# A minibinder against holo-[acyl-carrier-protein] synthase

The starting design is a 93-residue, four-helix minibinder that lays its second helix against a largely helical face of holo-[acyl-carrier-protein] synthase from Pseudomonadota. All structures and outcomes here are computed predictions, untested by experiment.

Target sequence: MPETSAAQIRVGIDLVQISRIAESIERFGARFLRRVYTDGEIDYACSAPTSEGERLAARFAAKEATKKALGLDGVGWRDIEVQRNASGACHLVLYGAARAAAGAARLALSMSHDGNQATAVVIAYE

Starting binder: SKIREKFIKQIKFILKLPGDDNVSLLLINLSFEIEDIGKVELFAPYLKKIEKYYKIIKKYGSSDDPKHQAIVKKMKKKIAKEVKKVLKMLEAQ

Backbone model:
């Protein structure tokens, strides 16, 4: 019998209150935005002012869900980026230590929001 | 102060939730306050403890095992205690 590698599936989920993100932005402004988000994420979120809070909270949840799925400690928030492809669908791009920690794993992302809550689910699989 | 009141409200909220939301956001917000006073080394031991307890919460937070749930509850209480120490130290600055 030839040896087979076992597939491993890891899951992370996070829920973020949109108002909590808004409070941090009110208190710390651009310092908060630049600590947590890439320029691309900020540009996208701010392009629709009425959706800015929802977009930023969902991306915060996506970063948290990624950290949970991969078991990451001490990874910079900007090392986990939500990008949009040409169709507008979202996916994760990892940099630095987050990229290294993911290894060969692929990541699937789903985000949603309703009311004052945003959520993200990340599946890491090989 | 108004800053202390806001963090205390956040701590009370975190303690009542079954999940781990807001601990990362709390840490980010505390780091800005600490950076503003320029005394990061003074606060680092407390932040390390908070991060350690949060790592345990993340590890066991989705478990329905009563032993794991008890550990998570204990870690949330430890986080609240350390945050209160940090807030008291910040007020003294």
């Amino acid at each position: 019998m030839p040896e087979t590698s076992a597939a491993q599936i890891r899951v992370g989920i996070d829920l973020v209150q949109i108002s909590r993100i808004a409070e941090s932005i009110e208190r710390f402004g651009a310092r908060f935005l630049r600590r947590v988000y890439t320029d691309g994420e900020i540009d996208y979120a701010c392009s629709a002012p009425t959706s800015e809070g929802e977009r930023l909270a969902a991306r915060f949840a996506a970063k948290e869900a990624t950290k949970k799925a991969l078991g990451l400690d001490g990874v910079g928030w900007r090392d986990i980026e939500v990008q949009r492809n040409a169709s507008g669908a979202c996916h994760l791009v990892l940099y630095g230590a987050a990229r290294a920690a993911a290894g060969a794993a692929r990541l699937a992302l789903s985000m949603s929001h309703d009311g004052n809550q945003a959520t993200a689910v990340v599946i890491a699989y090989e | 102060s108004k800053i202390r009141e806001k963090f205390i409200k956040q701590i009370k909220f975190i303690l009542k939730l079954p999940g781990d939301d807001n601990v990362s956001l709390l840490l980010i917000n505390l780091s800005f306050e600490i950076e503003d006073i320029g005394k990061v080394e003074l606060f680092a031991p407390y932040l390390k403890k908070i991060e350690k307890y949060y790592k345990i919460i993340k590890k066991y937070g989705s478990s329905d095992d009563p032993k794991h749930q008890a550990i998570v509850k204990k870690m949330k209480k430890k986080i609240a205690k350390e945050v209160k120490k940090v807030l008291k130290m910040l007020e003294a600055q």

At the centre, binder L25, I28 and F32 cover a hydrophobic patch formed by target I21, F28, F32, F60 and W77. Beside it, binder E33, E35 and D36 pair with target R27, R31 and R35, while helices 1 and 3 touch the margins. Every mutation is in the binder and is made on the current lead, initially this design.

## I11S, F32L, D64K

Binder F32 rests against target F28, R31, F32 and R35, while I11 and D64 make no lasting contact. Predicted affinity for this mutant drops sharply. L32 keeps the same neighbours, but the binder shifts and its D20 loses a salt bridge to target K68. Serine may weaken helix 1, though no mutation can be singled out.

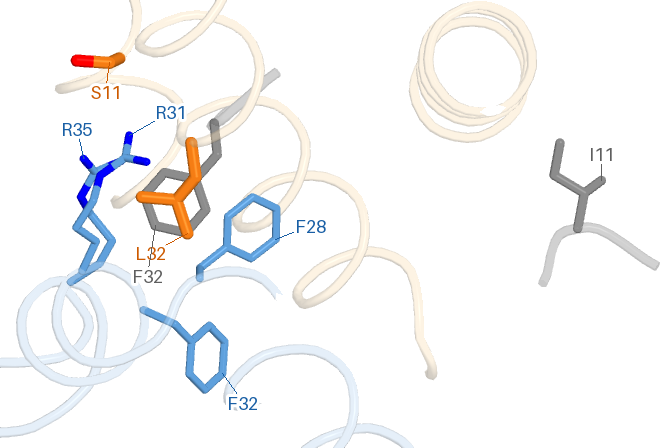
F32L and I11S with target F28, R31, F32 and R35; old side chains are gray, new ones orange and target residues blue. Dashes in these pictures mark polar contacts in a single prediction; the text goes by what most predictions agree on, which may be fewer bonds.

## V40M, Y46Q

Neither V40, in a loop, nor Y46, in helix 3, engages the target. With these mutations, the binder may well bind much less avidly. The new residues make no contact either, yet the binder moves, suggesting an indirect effect through its fold.

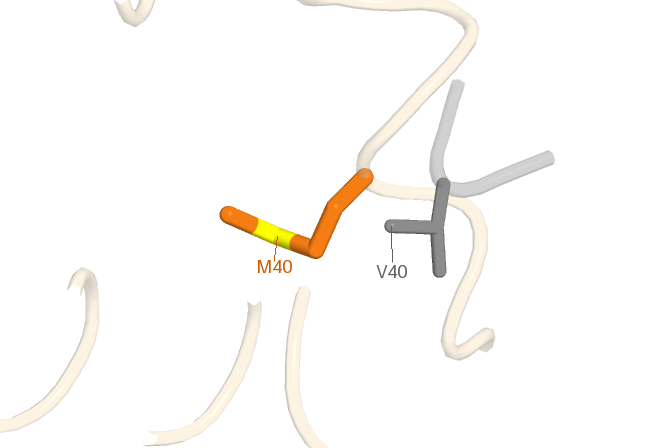
V40M, with the old binder overlaid on the new pose and no target residue in range.

## D21A, E33M, K58L

Binder E33 pairs with target R27 and leans on F28; D21 grazes target L15, and K58 grazes target L72 and D73. The predicted effect on binding is negligible, so the lead stays. A21 settles against target D14, V16, F60 and E64, while M33 gives up the salt bridge and L58 makes only glancing contact. Gains and losses may cancel.

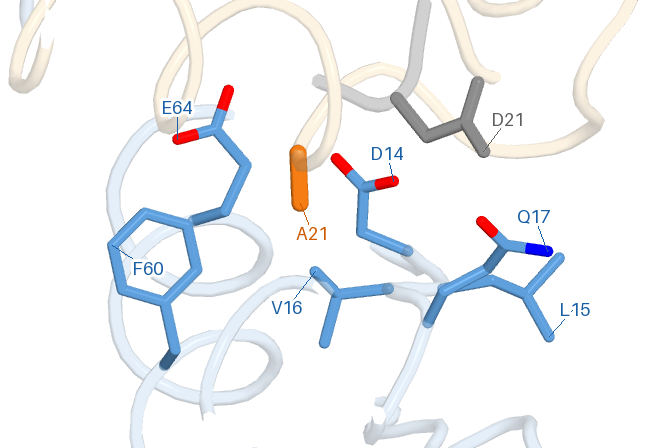
D21A with target D14, L15, V16, Q17, F60 and E64.

## F32L, E33Y

Binder F32 sits among target F28, R31, F32 and R35, and E33 touches target R27 and F28. The computed outcome is a gain in binding, and this mutant becomes the current lead. L32 adds a backbone hydrogen bond to target R31, and Y33 lies against target F28 without the salt bridge. Binder Q10 now bonds to target R27, and binder I28 reaches target V36. Leucine may fit more closely while tyrosine covers the exposed aromatic ring, but their contributions cannot be separated.

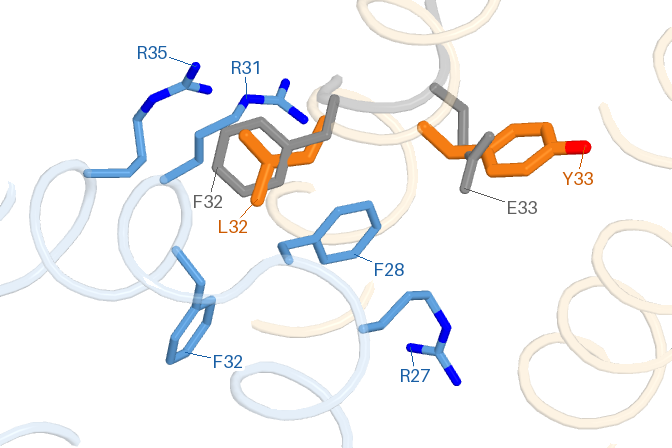
F32L and E33Y with target R27, F28, R31, F32 and R35.

## L25V, S31D, L32Q

Binder L25 contacts target R20, F32 and F60, S31 hydrogen-bonds to target R35, and L32 covers target F28 and F32. In short, predicted binding is far worse. No reliable placement emerges, plausibly because a shorter side chain at 25 and a polar one at 32 leave the hydrophobic patch poorly covered.

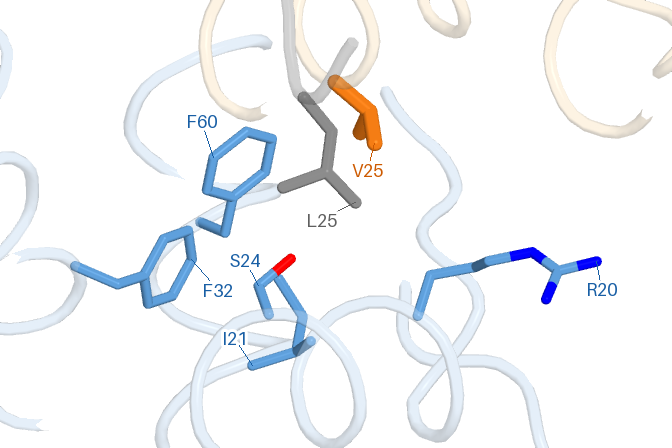
L25V overlaid on the earlier pose, with target R20, I21, S24, F32 and F60.

## L17M, Y33S

Binder L17 brushes target Q17 and R20, and Y33 rests on target F28. Modelled affinity is greatly diminished versus the current lead. S33 hardly reaches that ring, M17 is out of contact, and the binder shifts, with helix 1 losing its hold on target R20 and R27. Removing the tyrosine is a likely contributor.

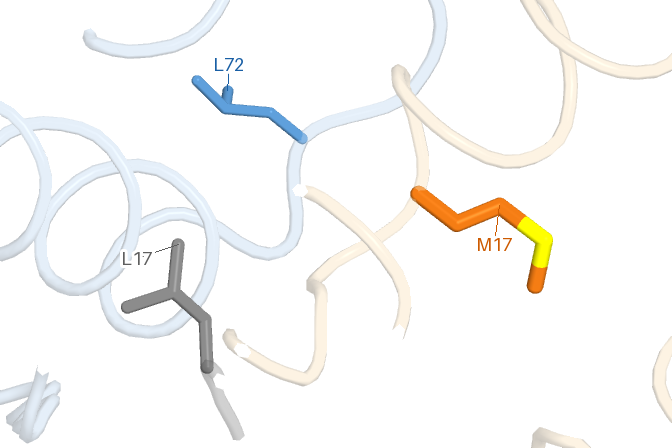
L17M with target L72, the old binder overlaid on the new pose.

## Q10E, L25M, I28Y

Binder Q10 bonds to target R27, L25 lies in the central patch, and I28 nestles among target F32, V36, F60 and W77. Predicted affinity falls steeply. The mutant has no dependable binding mode. Tyrosine may be too bulky for this pocket, although the other mutations could share the blame.

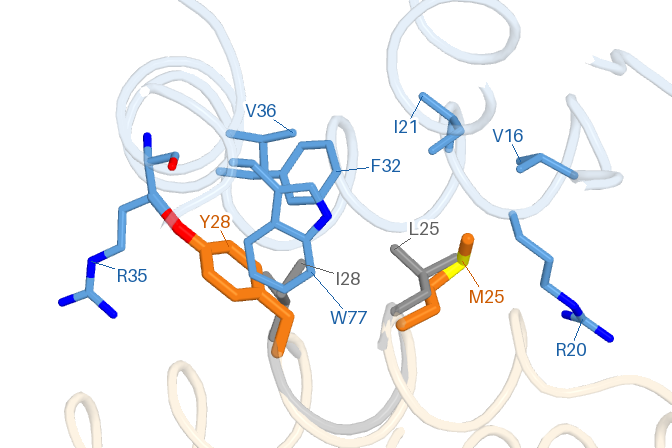
I28Y and L25M with target V16, R20, I21, F32, R35, V36 and W77.

## E82Q

E82, on helix 4, makes no lasting target contact. With E82Q, the binder is expected to bind much as before, and the lead stays. Q82 is also clear of the target, so its lost charge probably matters little.

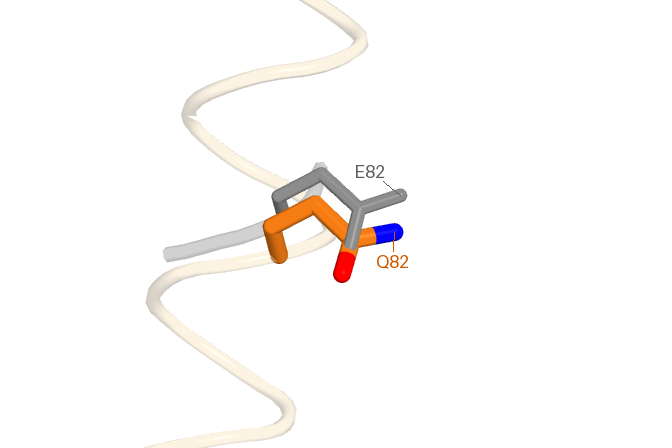
E82Q, with no target residue in range.

## G19K

G19 ends helix 1 without engaging the target. Predicted binding is comparable to the current lead, which is kept. K19 finds no partner, and the salt bridge from binder D20 to target K68 disappears, suggesting that this pairing is dispensable.

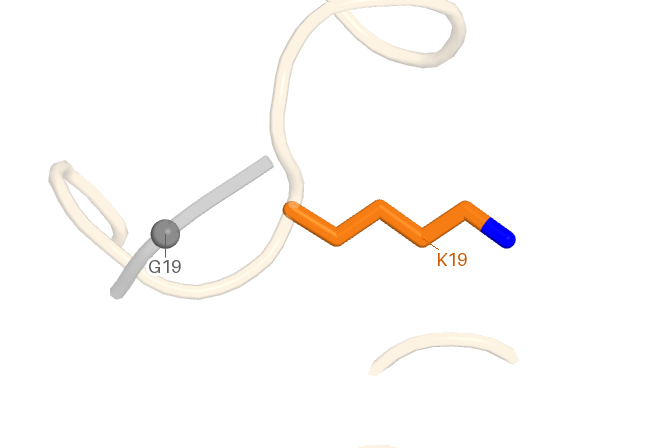
G19K, with the old binder overlaid on the new pose and no target residue in range.

## N29Y, E35D

Binder N29 hydrogen-bonds to target S24 and touches F28, while E35 pairs with target R31 and R35. The computed outcome is a large loss of binding. Y29 keeps its partners, D35 holds only target R35, and helix 1 loses contacts with target R20 and R27. The larger ring may crowd that helix away.

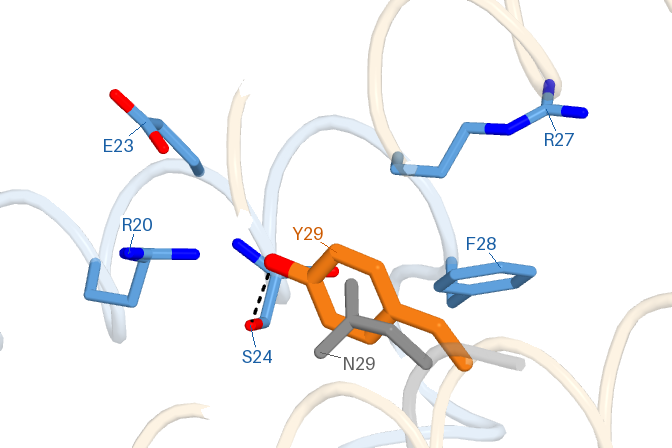
N29Y with target R20, E23, S24, R27 and F28.

## F7L, D36S, E41P

Binder F7 lies against target R27 and F28, D36 pairs with target R31, and E41 has no partner. In a word, the prediction is better, and this mutant becomes the current lead. L7 and S36 only skim target R27 and R31 respectively, but binder I3 now meets target R27 and F28, and binder K6 pairs with target E26. The smaller leucine may let helix 1 resettle, and proline may suit the start of helix 3; neither is tested alone.

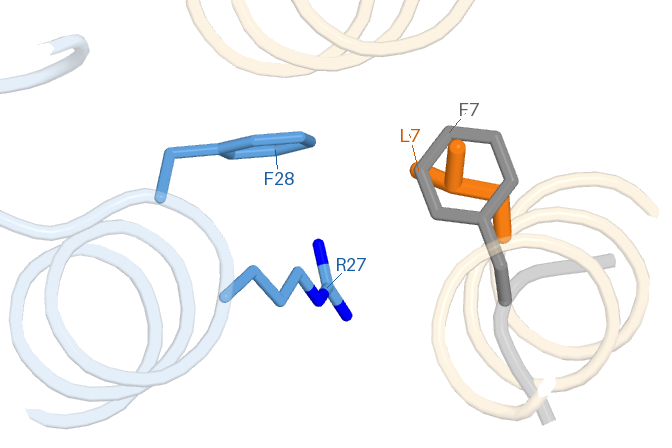
F7L with target R27 and F28.

## E35D, K55E, K58M

Binder E35 pairs with target R31 and R35, K55 with target D73, and K58 with target E64. Modelled affinity is retained, and the lead is unchanged. D35 keeps target R31, while binder S31 bonds to target R35. E55 sits near the like charge of target D73 but bonds to the G74 backbone, and M58 rests on target K68. These peripheral salt bridges appear replaceable.

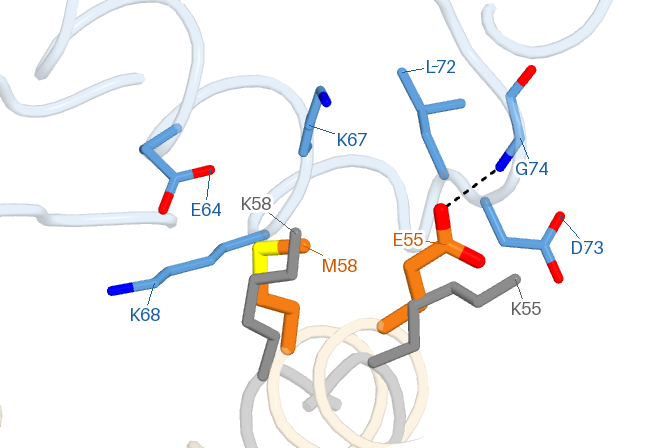
K55E and K58M with target E64, K67, K68, L72, D73 and G74.

## I3Y

Binder I3 leans on target R27 and F28. Predicted affinity for this mutant goes down. Y3 touches the same residues, but binder Q10 and N29 lose hydrogen bonds to target R27, and binder K6 parts from target E26. The bulkier ring probably disturbs these polar contacts.

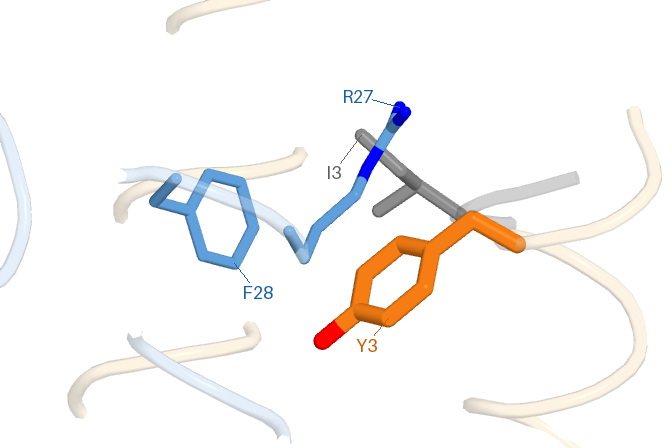
I3Y with target R27 and F28.

## L32A, E35D

Binder L32 contacts target F28, R31 and F32, and E35 pairs with target R31 and R35. This mutant may well bind far less avidly. It cannot be placed with confidence. Since E35D was tolerated alongside the helix 3 mutations, the likelier cause is alanine leaving the target's phenylalanines uncovered.

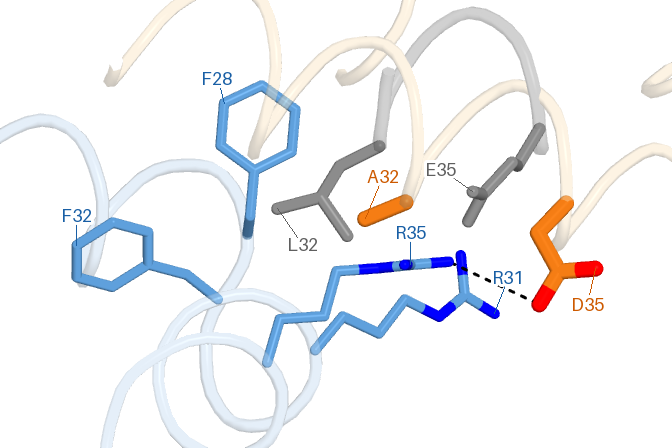
L32A and E35D with target F28, R31, F32 and R35.

## L7Y

Binder L7 just reaches target R27. The predicted effect of L7Y is reduced binding. Y7 lies against that arginine and bonds to its backbone, but binder I3 and K6 lose their contacts. As with the original phenylalanine, a ring here may keep the start of helix 1 off the target.

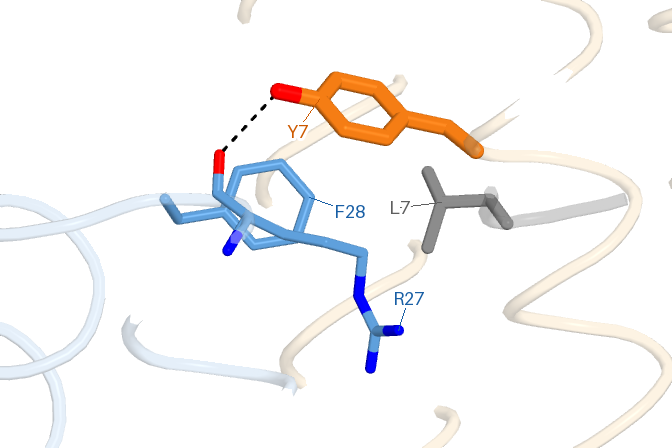
L7Y with target R27 and F28, the old binder overlaid on the new pose.

## I28K

Binder I28 fills the pocket lined by target F32, V36, F60 and W77. The computed outcome is a severe loss of binding. No convincing complex forms, probably because lysine would bury a charge among hydrophobic side chains, close to the positive target R35.

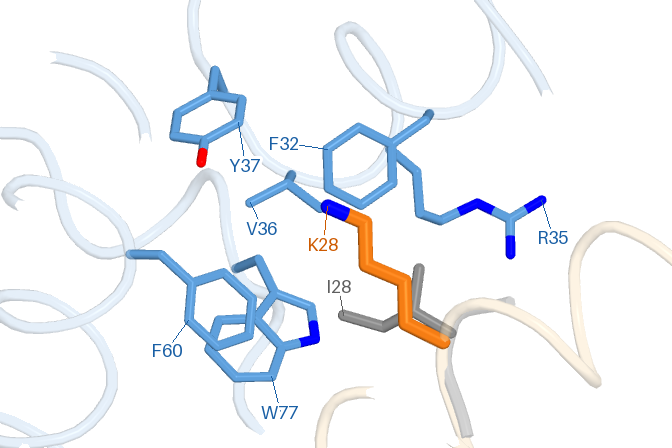
I28K overlaid on the earlier pose, with target F32, R35, V36, Y37, F60 and W77.

## Y33H

Binder Y33 rests against target F28. Put briefly, the prediction for Y33H is much worse. H33 still touches that ring, but binder I3 no longer does, and new hydrogen bonds to target R31 and R35 do not compensate. The smaller, more polar histidine may cover it less well, though the contacts hardly explain so large a drop.

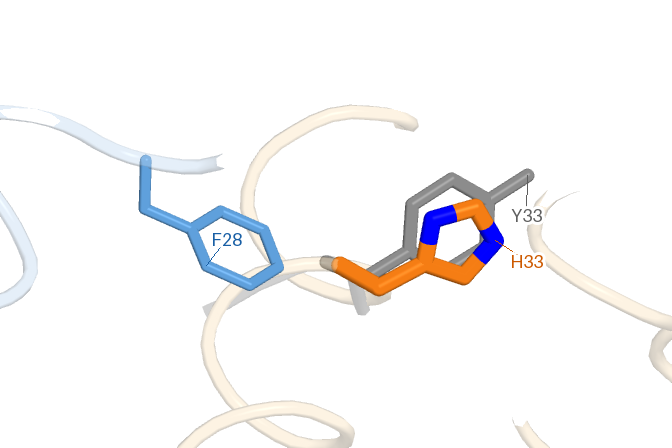
Y33H with target F28.

## P18L

P18 lies late in helix 1, without lasting target contact. Modelled affinity improves, and this mutant becomes the current lead. L18 makes no contact either, but helix 1 changes its grip: binder K9 and Q10 hydrogen-bond with target R27, while I3 and K6 let go. Proline lacks the amide hydrogen a helix uses, so replacing it may make this helix more regular.

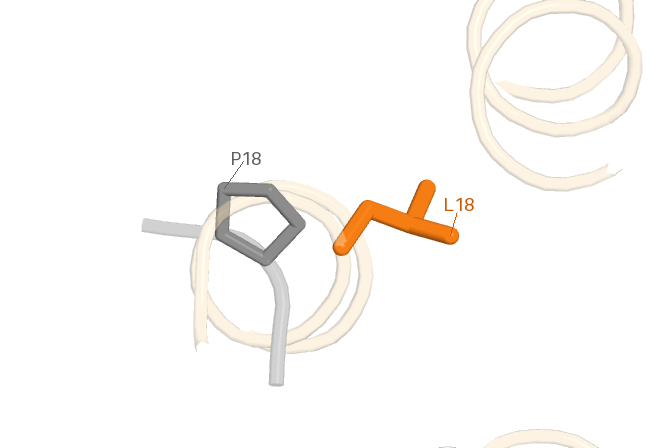
P18L, with the old binder overlaid on the new pose and no target residue in range.

## D20W

Binder D20, in the loop before helix 2, now pairs with target R20. Predicted affinity for D20W plunges. W20 finds no partner, and the new contacts of binder K9 and Q10 with target R27 give way to earlier ones. Losing the acid, or forcing a large ring into the loop, may undo the new seating of helix 1.

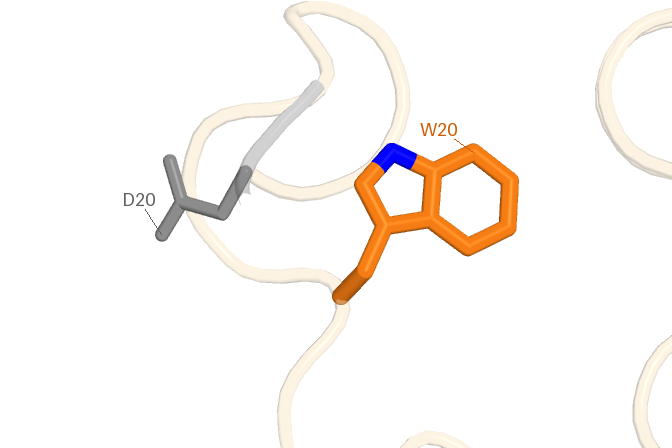
D20W, with the old binder overlaid on the new pose and no target residue in range.

## The resulting design

The best design carries F7L, P18L, F32L, E33Y, D36S and E41P. It is predicted to bind far better than the start, with a confidently modelled interface.

Final binder: SKIREKLIKQIKFILKLLGDDNVSLLLINLSLYIESIGKVPLFAPYLKKIEKYYKIIKKYGSSDDPKHQAIVKKMKKKIAKEVKKVLKMLEAQ

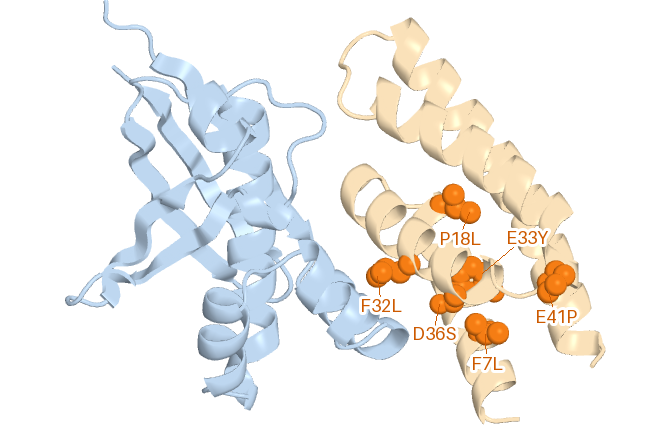
The final complex, with the target pale blue, the binder pale orange and side chains that differ from the start as orange spheres.

## What this target wants

The predictions favor a hydrophobic face on helix 2, with binder L25, I28 and L32 covering target I21, F28, F32, V36, F60 and W77. Medium-sized aliphatic side chains suit these positions. Mutants that put charged, polar or very small residues there fare badly, as does the one with tyrosine at 28, although only I28K is tested alone. At binder position 33, tyrosine against target F28 is clearly preferred to histidine.

Around this core, the predictions favor compact polar partners: binder S24 for target E64, N29 for target S24, S31 and S36 for target R35 and R31, and acids at 20 and 35 for target R20, R31 and R35. The salt bridges from helix 3 seem to matter less.

Helix 1 does best without proline at 18, with binder K9, Q10 and F13 against target R27. Avoid tyrosine at binder positions 3 and 7 and tryptophan at 20, and treat residues outside the interface with care, since they too can change predicted binding.